# Mutations in a minibinder against a Cytophagales DUF4440 protein

The target was a DUF4440 domain-containing protein from Cytophagales.

Target sequence: MFKQVFLVKLLILGCTFMAQAQLAEDIREAAQMYAQANLNEDYELLLDFTYPSVIEHAGGRDAYKKTLIQLNEIQKSRGMKLNEFIIKEPMEHVKAGNEYHAIVPYKMISQVKGGKLSSENTLIAVIAEGKDKWYFIETTSLTEKNLVKVLPTWDHTLTLPLKKAPIYQEDK

Starting binder sequence: MEDIFKQLAELFLFALRGFVPGEVVTDDSIDELDRLYKKLQPKIKNEKVKEFVKWIYEDIKDLMKRWKDAFEKRKKKK

Modelled complex:
């Protein structure tokens, strides 16, 4: 009796570990697609990966798309070009109600006049339990106070890293 | 109408995927953000979008203040 219960607990632990490894891999794959959407200025793909509540609060898909297009056009007119969007480790994640949330750190490197600009930022990855579609929330302009307004299920056991100022590196 | 999307984009630019290099968050930068928000806010008709833009503005402002403080500490050296 006790040997069988112990064996079942070991099997459950093993299955949980494999599920967590798959979850981390799925998050990484979705984050890489989000990175490519930014690098390629693929607004439709970027919007497909954007958490729907963010789109809703921004005034809808078409309005948000126009805003993103204008953002990129302004950056280009200032001589800025995104060269790298690097998804980083670790991707700490938790189950939050009927969702899974993950911290996804990333680094952007942009060419600017006279050098390069490097910034470290954080995405929140979100998936509803039983679904296969990951969404992202950019946190560059949201604190946890305002994050909960677009993501009311936010579980405070995750902590948003404090956003650091960008680092400028002058060319030789 | 097209001005509103450009102004929204300029607001997001302060959140800074593209802040101009070098340590440039000053009181003048924050005043520019305040002026932009003041011009943008009455143009937004949708109340939910108005609230969202307010949240973004407040969070960007807090972020810029932190970066300004960090930059001033670095300039003091020691």
């Amino acid at each position: 009796m006790f040997k069988q219960v112990f064996l079942v607990k070991l099997l459950i632990l093993g299955c949980t570990f494999m599920a967590q490894a798959q979850l981390a891999e799925d998050i990484r794959e979705a984050a890489q697609m989000y990175a490519q959407a930014n690098l390629n200025e693929d607004y439709e793909l970027l919007l497909d990966f954007t958490y729907p509540s963010v789109i809703e609060h921004a005034g809808g898909r078409d309005a948000y798309k126009k805003t993103l297009i204008q953002l990129n056009e302004i950056q280009k007119s200032r001589g800025m070009k995104l060269n790298e969007f690097i998804i980083k480790e670790p991707m700490e994640h938790v189950k939050a109600g009927n969702e899974y949330h993950a911290i996804v750190p990333y680094k952007m490197i942009s060419q600017v006049k006279g050098g390069k600009l490097s910034s470290e930022n954080t995405l929140i990855a979100v998936i509803a339990e039983g679904k296969d579609k990951w969404y992202f929330i950019e946190t560059t302009s949201l604190t946890e106070k305002n994050l909960v307004k677009v993501l009311p299920t936010w579980d405070h056991t995750l902590t948003l890293p404090l956003k650091k100022a960008p680092i400028y590196q002058e060319d030789k | 109408m097209e001005d509103i999307f450009k102004q929204l984009a300029e607001l997001f630019l302060f959140a800074l995927r593209g802040f101009v290099p070098g340590e440039v968050v000053t009181d003048d930068s924050i005043d520019e953000l305040d002026r932009l928000y003041k011009k943008l806010q009455p143009k937004i008709k949708n109340e939910k979008v108005k609230e969202f833009v307010k949240w973004i503005y407040e969070d960007i402002k807090d972020l810029m203040k932190r970066w300004k403080d960090a930059f001033e500490k670095r300039k003091k050296k020691k």

All structures and binding effects were computed, and none was measured.

1. The starting binder served as the first reference, the best design so far. V49I lengthened a side chain in its third helix, where Val49 had only grazed His57, Ala58 and Gly59 of the target. Swapping in V49I was predicted to leave a weaker binder, and the mutation was dropped. No reliable pose was obtained, so the contacts offered no explanation, although room for an extra carbon may have been limited.

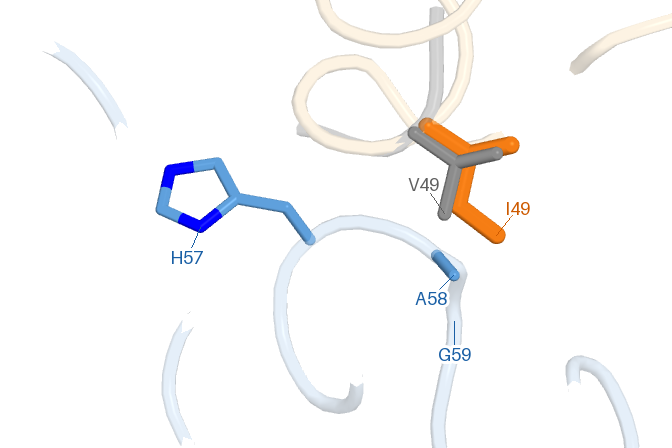
V49I beside target His57, Ala58 and Gly59, with the old side chain gray, the new one orange and the target's residues blue. Dashes in these pictures mark polar contacts in a single prediction; the text follows the consensus of the predictions, so the two can differ.

2. F5T and A9I altered the binder's first helix, where Phe5 had rested on target Ala63 and Lys66, and Ala9 on Gln70 and Leu71. The pair greatly weakened predicted binding and was discarded. The binder could not be placed with confidence. Loss of the aromatic surface, crowding at position 9 or two β-branched residues in a helix could each have contributed.

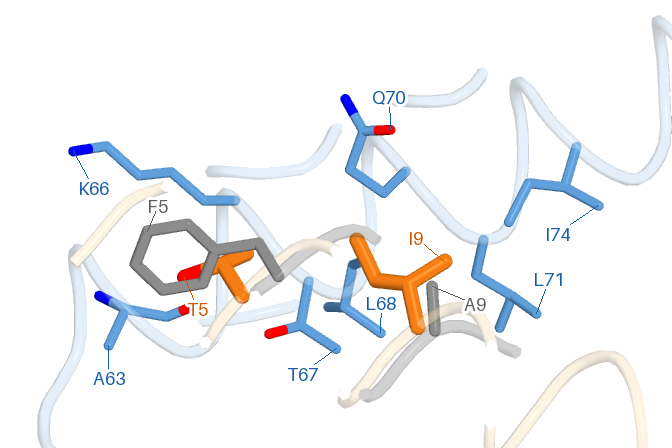
F5T and A9I with target Ala63, Lys66, Thr67, Gln70 and Leu71.

3. W55Q replaced a tryptophan in the binder's third helix. Trp55 had packed against target His57, Asn146 and Lys149, and its backbone had formed a hydrogen bond with Asn146. Predicted binding after W55Q deteriorated sharply, and the reference stood. No dependable pose emerged. Glutamine retained a backbone capable of the same bond, so the likelier loss was the broad indole ring, which could cover both a histidine and the aliphatic stem of a lysine.

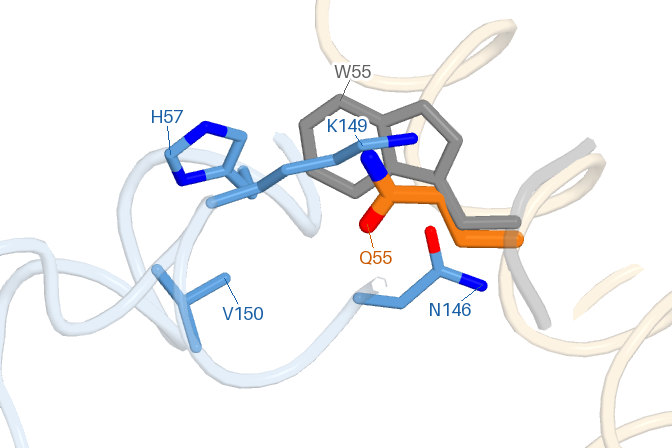
W55Q among target His57, Asn146, Lys149 and Val150.

4. K6G and E58I removed two charged binder side chains. Lys6, in the first helix, had brushed target Gln70 and Ile74, while Glu58, in the third, had lain at the edge of contact with Lys145. The computed verdict on the pair was much worse binding, and neither was kept. The pose was uncertain, and such light contacts did not explain so large a change. Glycine may have destabilized its helix, or isoleucine may have forfeited an attraction to the target lysine.

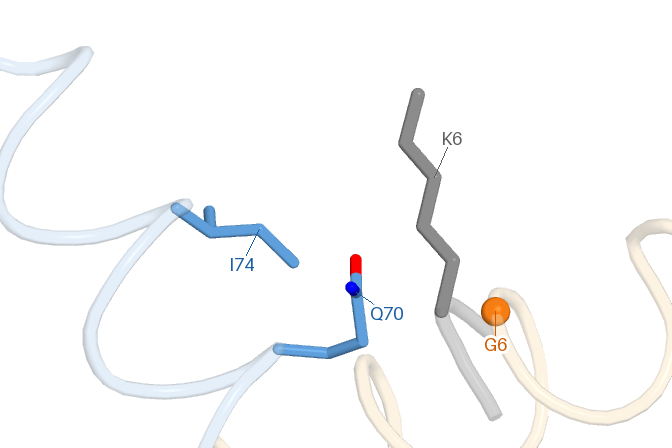
K6G near target Gln70 and Ile74.

5. A9W put the largest side chain in place of the binder's Ala9, whose methyl group had sat against target Gln70 and Leu71. As a variant of the reference, A9W was predicted to be a far weaker binder and was set aside. It gave no credible pose. The alanine probably marked a close approach between binder and target helices, where an indole could not fit without pushing them apart.

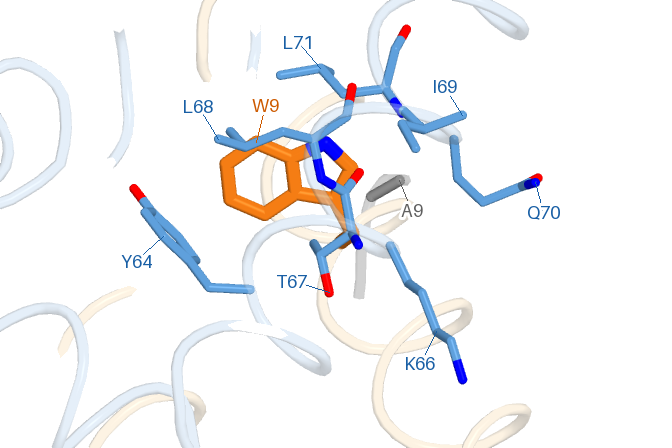
A9W with target Lys66, Thr67, Gln70 and Leu71.

6. R17F and L63E were made together. Arg17, in the binder's first helix, had hydrogen-bonded to target Asn38 and packed against Met108; Leu63, in the third, had leaned on Lys163. Swapping in both was predicted to give a stronger binder, which became the reference. Phe17 settled against target Gln75, Met80 and Leu117, while Glu63 stayed on Lys163. The binder's Phe12 also gained contact with Tyr64 and Leu71, and its Leu16 with Leu71. An aromatic ring plausibly suited the largely nonpolar patch, and glutamate the nearby positive charge, but their contributions could not be separated.

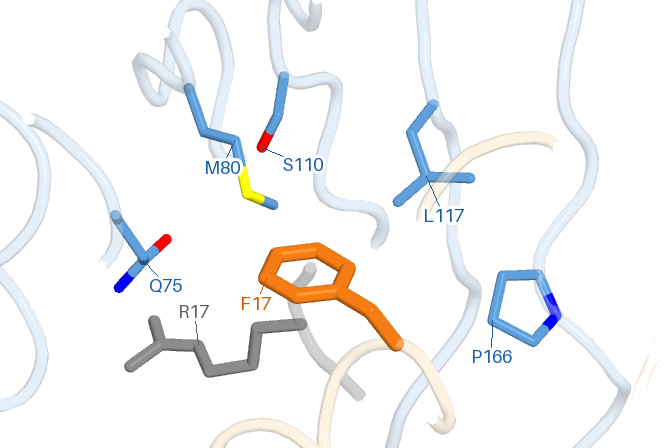
R17F with target Gln75, Met80, Leu117 and Pro166.

7. F5V and F52Q replaced an aromatic residue on each of the binder's contacting helices. Phe5 had covered target Ala63 and Lys66, and Phe52 had nestled among His57, Ala58 and Val150. The mutations severely weakened binding in the prediction and were rejected. No trustworthy pose remained. Valine had less reach and glutamine was polar, so hydrophobic packing may have been lost at either site or both.

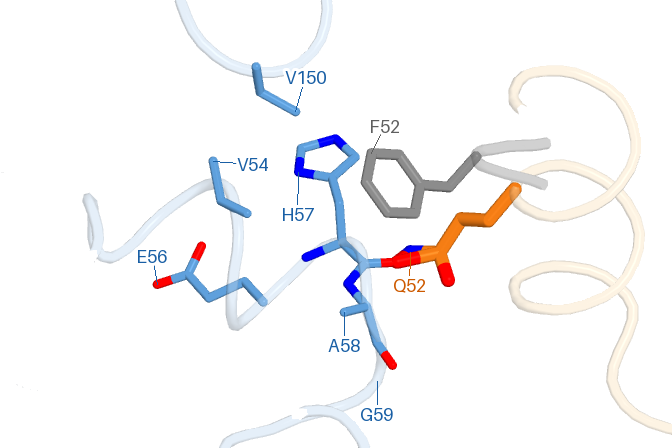
F52Q among target Val54, His57, Ala58 and Val150.

8. A9I was combined with R66F. The binder's Ala9 had adjoined target Gln70 and Leu71, and Arg66, in its third helix, had just reached Leu162. Modelled binding after these mutations deteriorated greatly, leaving the reference unchanged. The binder's placement was unresolved. R66F could have contributed, but the result agreed with designs 2 and 5 in suggesting little room at position 9.

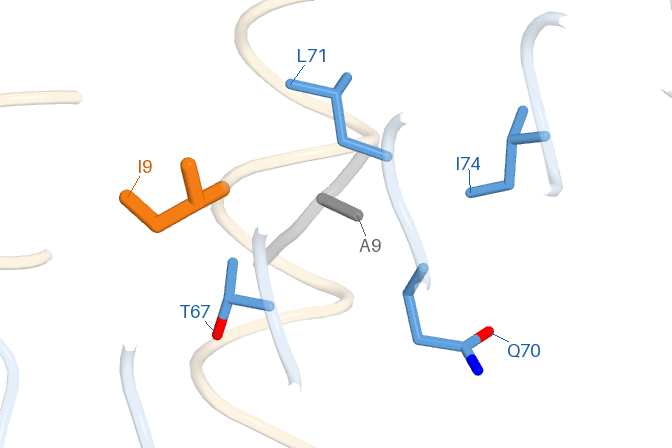
A9I beside target Thr67, Gln70, Leu71 and Ile74.

9. A15G removed a methyl group from the binder's first helix, where Ala15 had packed against target Ser141. The computed verdict on A15G was improved binding, and this design became the reference. Gly15 made only faint contact with target Thr140, Ser141 and Lys163. Elsewhere, the binder's Phe17 gained Pro166 and its Val49 gained Ala58, while its Lys48 lost Glu56. Removing the methyl group may have let the binder seat more comfortably against the target loop, outweighing the usual cost of glycine in a helix.

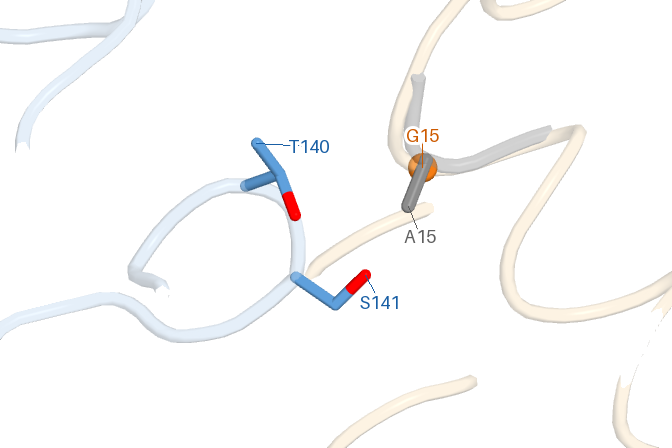
A15G next to target Thr140 and Ser141.

10. F5E and L13D introduced acidic residues into the binder's first helix. Phe5 had lain on target Ala63 and Lys66, and Leu13 on Leu71 and Gln75. As a variant of the reference, this design was expected to bind more weakly and was not retained. Glu5 kept the same neighbors, while Asp13 formed a hydrogen bond with target Gln75 and a salt bridge with Arg78 but left Leu71. The new polar interactions apparently did not repay the loss of nonpolar surface.

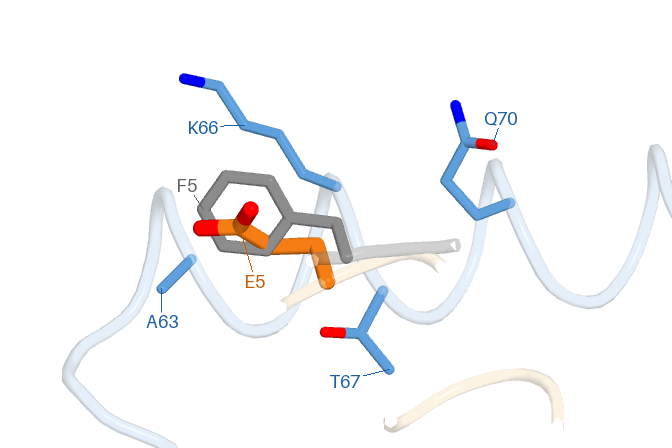
F5E with target Ala63, Lys66, Thr67 and Gln70.

11. A9P and E63I changed the binder's Ala9, which had touched target Gln70 and Leu71, and its Glu63, which had touched Lys163. Swapping in the pair left a weaker predicted binder, and the reference was kept. Pro9 held the alanine's contacts and added target Thr67, whereas Ile63 moved from Lys163 to Thr143. The binder's Phe17, Val49 and Ile56 each lost packing. Proline was compact enough to fit but may have distorted the helix, and isoleucine gave up a charge complementary to the lysine.

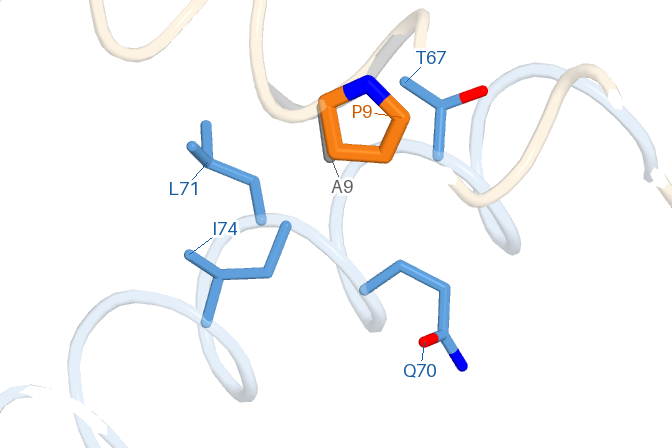
A9P beside target Thr67, Gln70, Leu71 and Ile74.

12. K6R and F19Y were both conservative mutations. The binder's Lys6 had skimmed target Gln70 and Ile74, and Phe19, in the loop after its first helix, had made no persistent target contact. Together they improved predicted binding and were carried forward as the reference. Arg6 packed against Gln70 and Ile74, and Tyr19 lightly touched target Arg78. The binder's Leu13 gained Ile74, although its Pro21 lost Leu117. Arginine's longer reach and flat guanidinium group may have covered the target helix better, but neither mutation was tested alone.

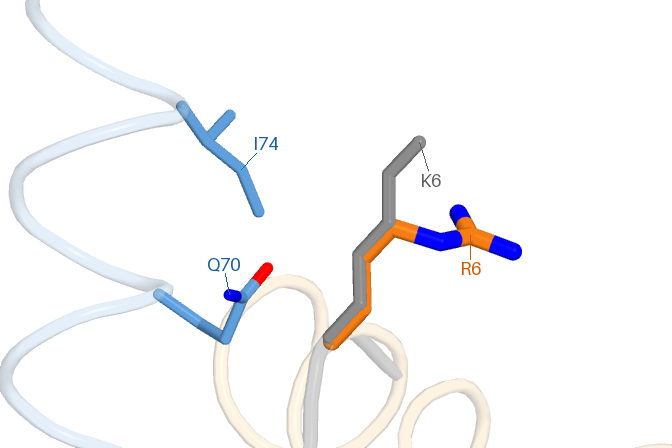
K6R against target Gln70 and Ile74.

13. R6N and L13A shortened two side chains of the binder's first helix. Arg6 had rested on target Gln70 and Ile74, and Leu13 on Leu71, Ile74 and Gln75. Computed binding after the two mutations deteriorated steeply, and both were abandoned. Asn6 barely reached the arginine's partners, and Ala13 only grazed target Leu71, Ile74 and Arg78. Despite some new contacts elsewhere, the shorter residues probably left the surface around Ile74 poorly covered.

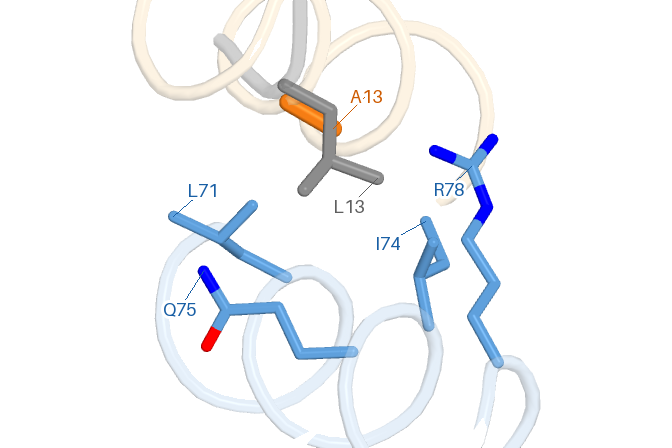
L13A with target Leu71, Ile74, Gln75 and Arg78.

14. F12L and L13D altered adjacent binder residues. Phe12 had packed against target Tyr64, Thr67 and Leu71, and Leu13 against Leu71, Ile74 and Gln75. The predicted verdict was worse binding, so the reference remained. Leu12 made only glancing contact with target Thr67, Leu71 and Ser141. Asp13 touched Ile74 and formed a salt bridge with Arg78. Both residues had loosened their hold on Leu71, a likely cause of the decline.

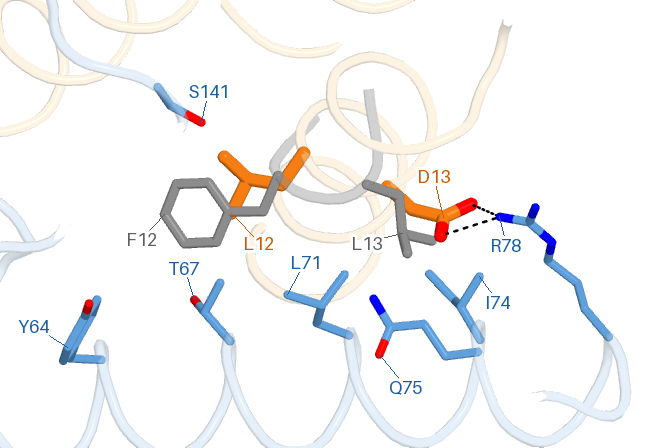
F12L and L13D with target Tyr64, Thr67, Leu71, Ile74 and Arg78.

15. L13D was made alone, replacing the binder leucine that had spanned target Leu71, Ile74 and Gln75. As a variant of the reference, L13D was a weaker binder in the model and was passed over. Asp13 touched Leu71 and paired with target Arg78, while the binder's Pro21, Val49 and Arg66 lost contacts. This isolated the cost of aspartate: an exposed salt bridge, competing with water, was probably worth less than leucine's hydrophobic packing.

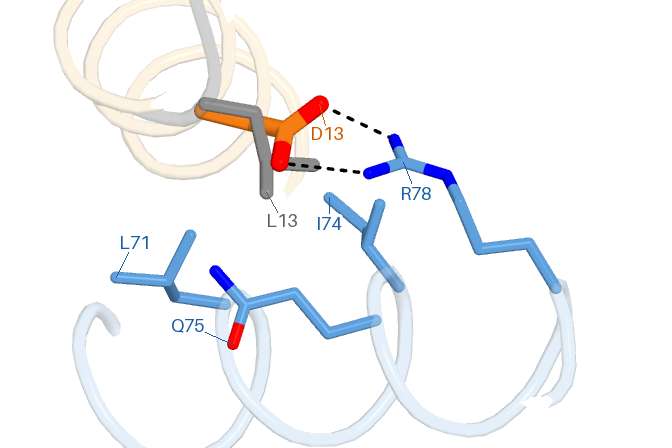
L13D with target Leu71, Ile74, Gln75 and Arg78.

16. L8F accompanied L13D in the binder's first helix. Leu8 had been in marginal contact with target Thr67, and Leu13 had lain across Leu71, Ile74 and Gln75. Swapping in both was predicted to weaken the binder, and neither was adopted. Phe8 packed against Thr67, and Asp13 touched Ile74 and again bridged to Arg78. Any benefit from the new ring seemingly fell short of replacing Leu13.

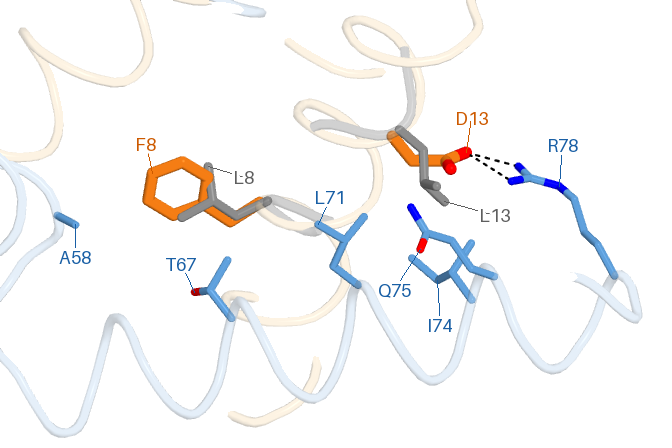
L8F and L13D with target Thr67, Leu71, Ile74 and Arg78.

Design 12 was the best overall. It carried K6R, A15G, R17F, F19Y and L63E, had a confidently modelled interface, and was predicted to bind far better than the starting binder.

Final binder sequence: MEDIFRQLAELFLFGLFGYVPGEVVTDDSIDELDRLYKKLQPKIKNEKVKEFVKWIYEDIKDEMKRWKDAFEKRKKKK

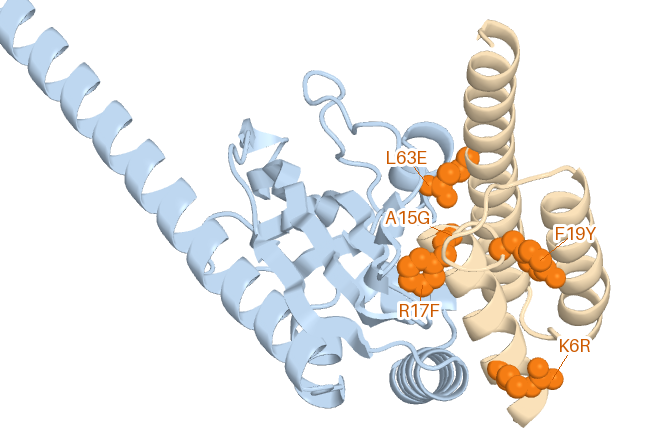
The final complex, with the target pale blue, the binder pale orange and the side chains that differ from the start as orange spheres.

The predictions favored close, largely nonpolar packing from two binder helices. On the first, Phe5, Phe12 and Leu13 covered the target helix from Ala63 to Gln75, with a long Arg6 alongside and Phe17 on target Met80 and Leu117. Small residues were preferred at binder positions 9 and 15: alanine against target Gln70 and Leu71, and glycine beside Ser141.

On the binder's third helix, the predictions favored Val49 at target Ala58 and the aromatic Phe52 and Trp55 around His57, with Glu63 accommodated beside Lys163. The binder's Asp59 hydrogen-bonded to target Thr143 and Asn146 and, like its Asp62, paired with Lys145, while its Trp67 lay along Lys163 to Pro166; these three were never varied. The predictions argued against bulk at binder position 9, against smaller or polar replacements for the contacting aromatic residues, and against trading Leu13 for a salt bridge. Only the preferences at positions 9, 13, 15, 49 and 55 were supported by single mutations.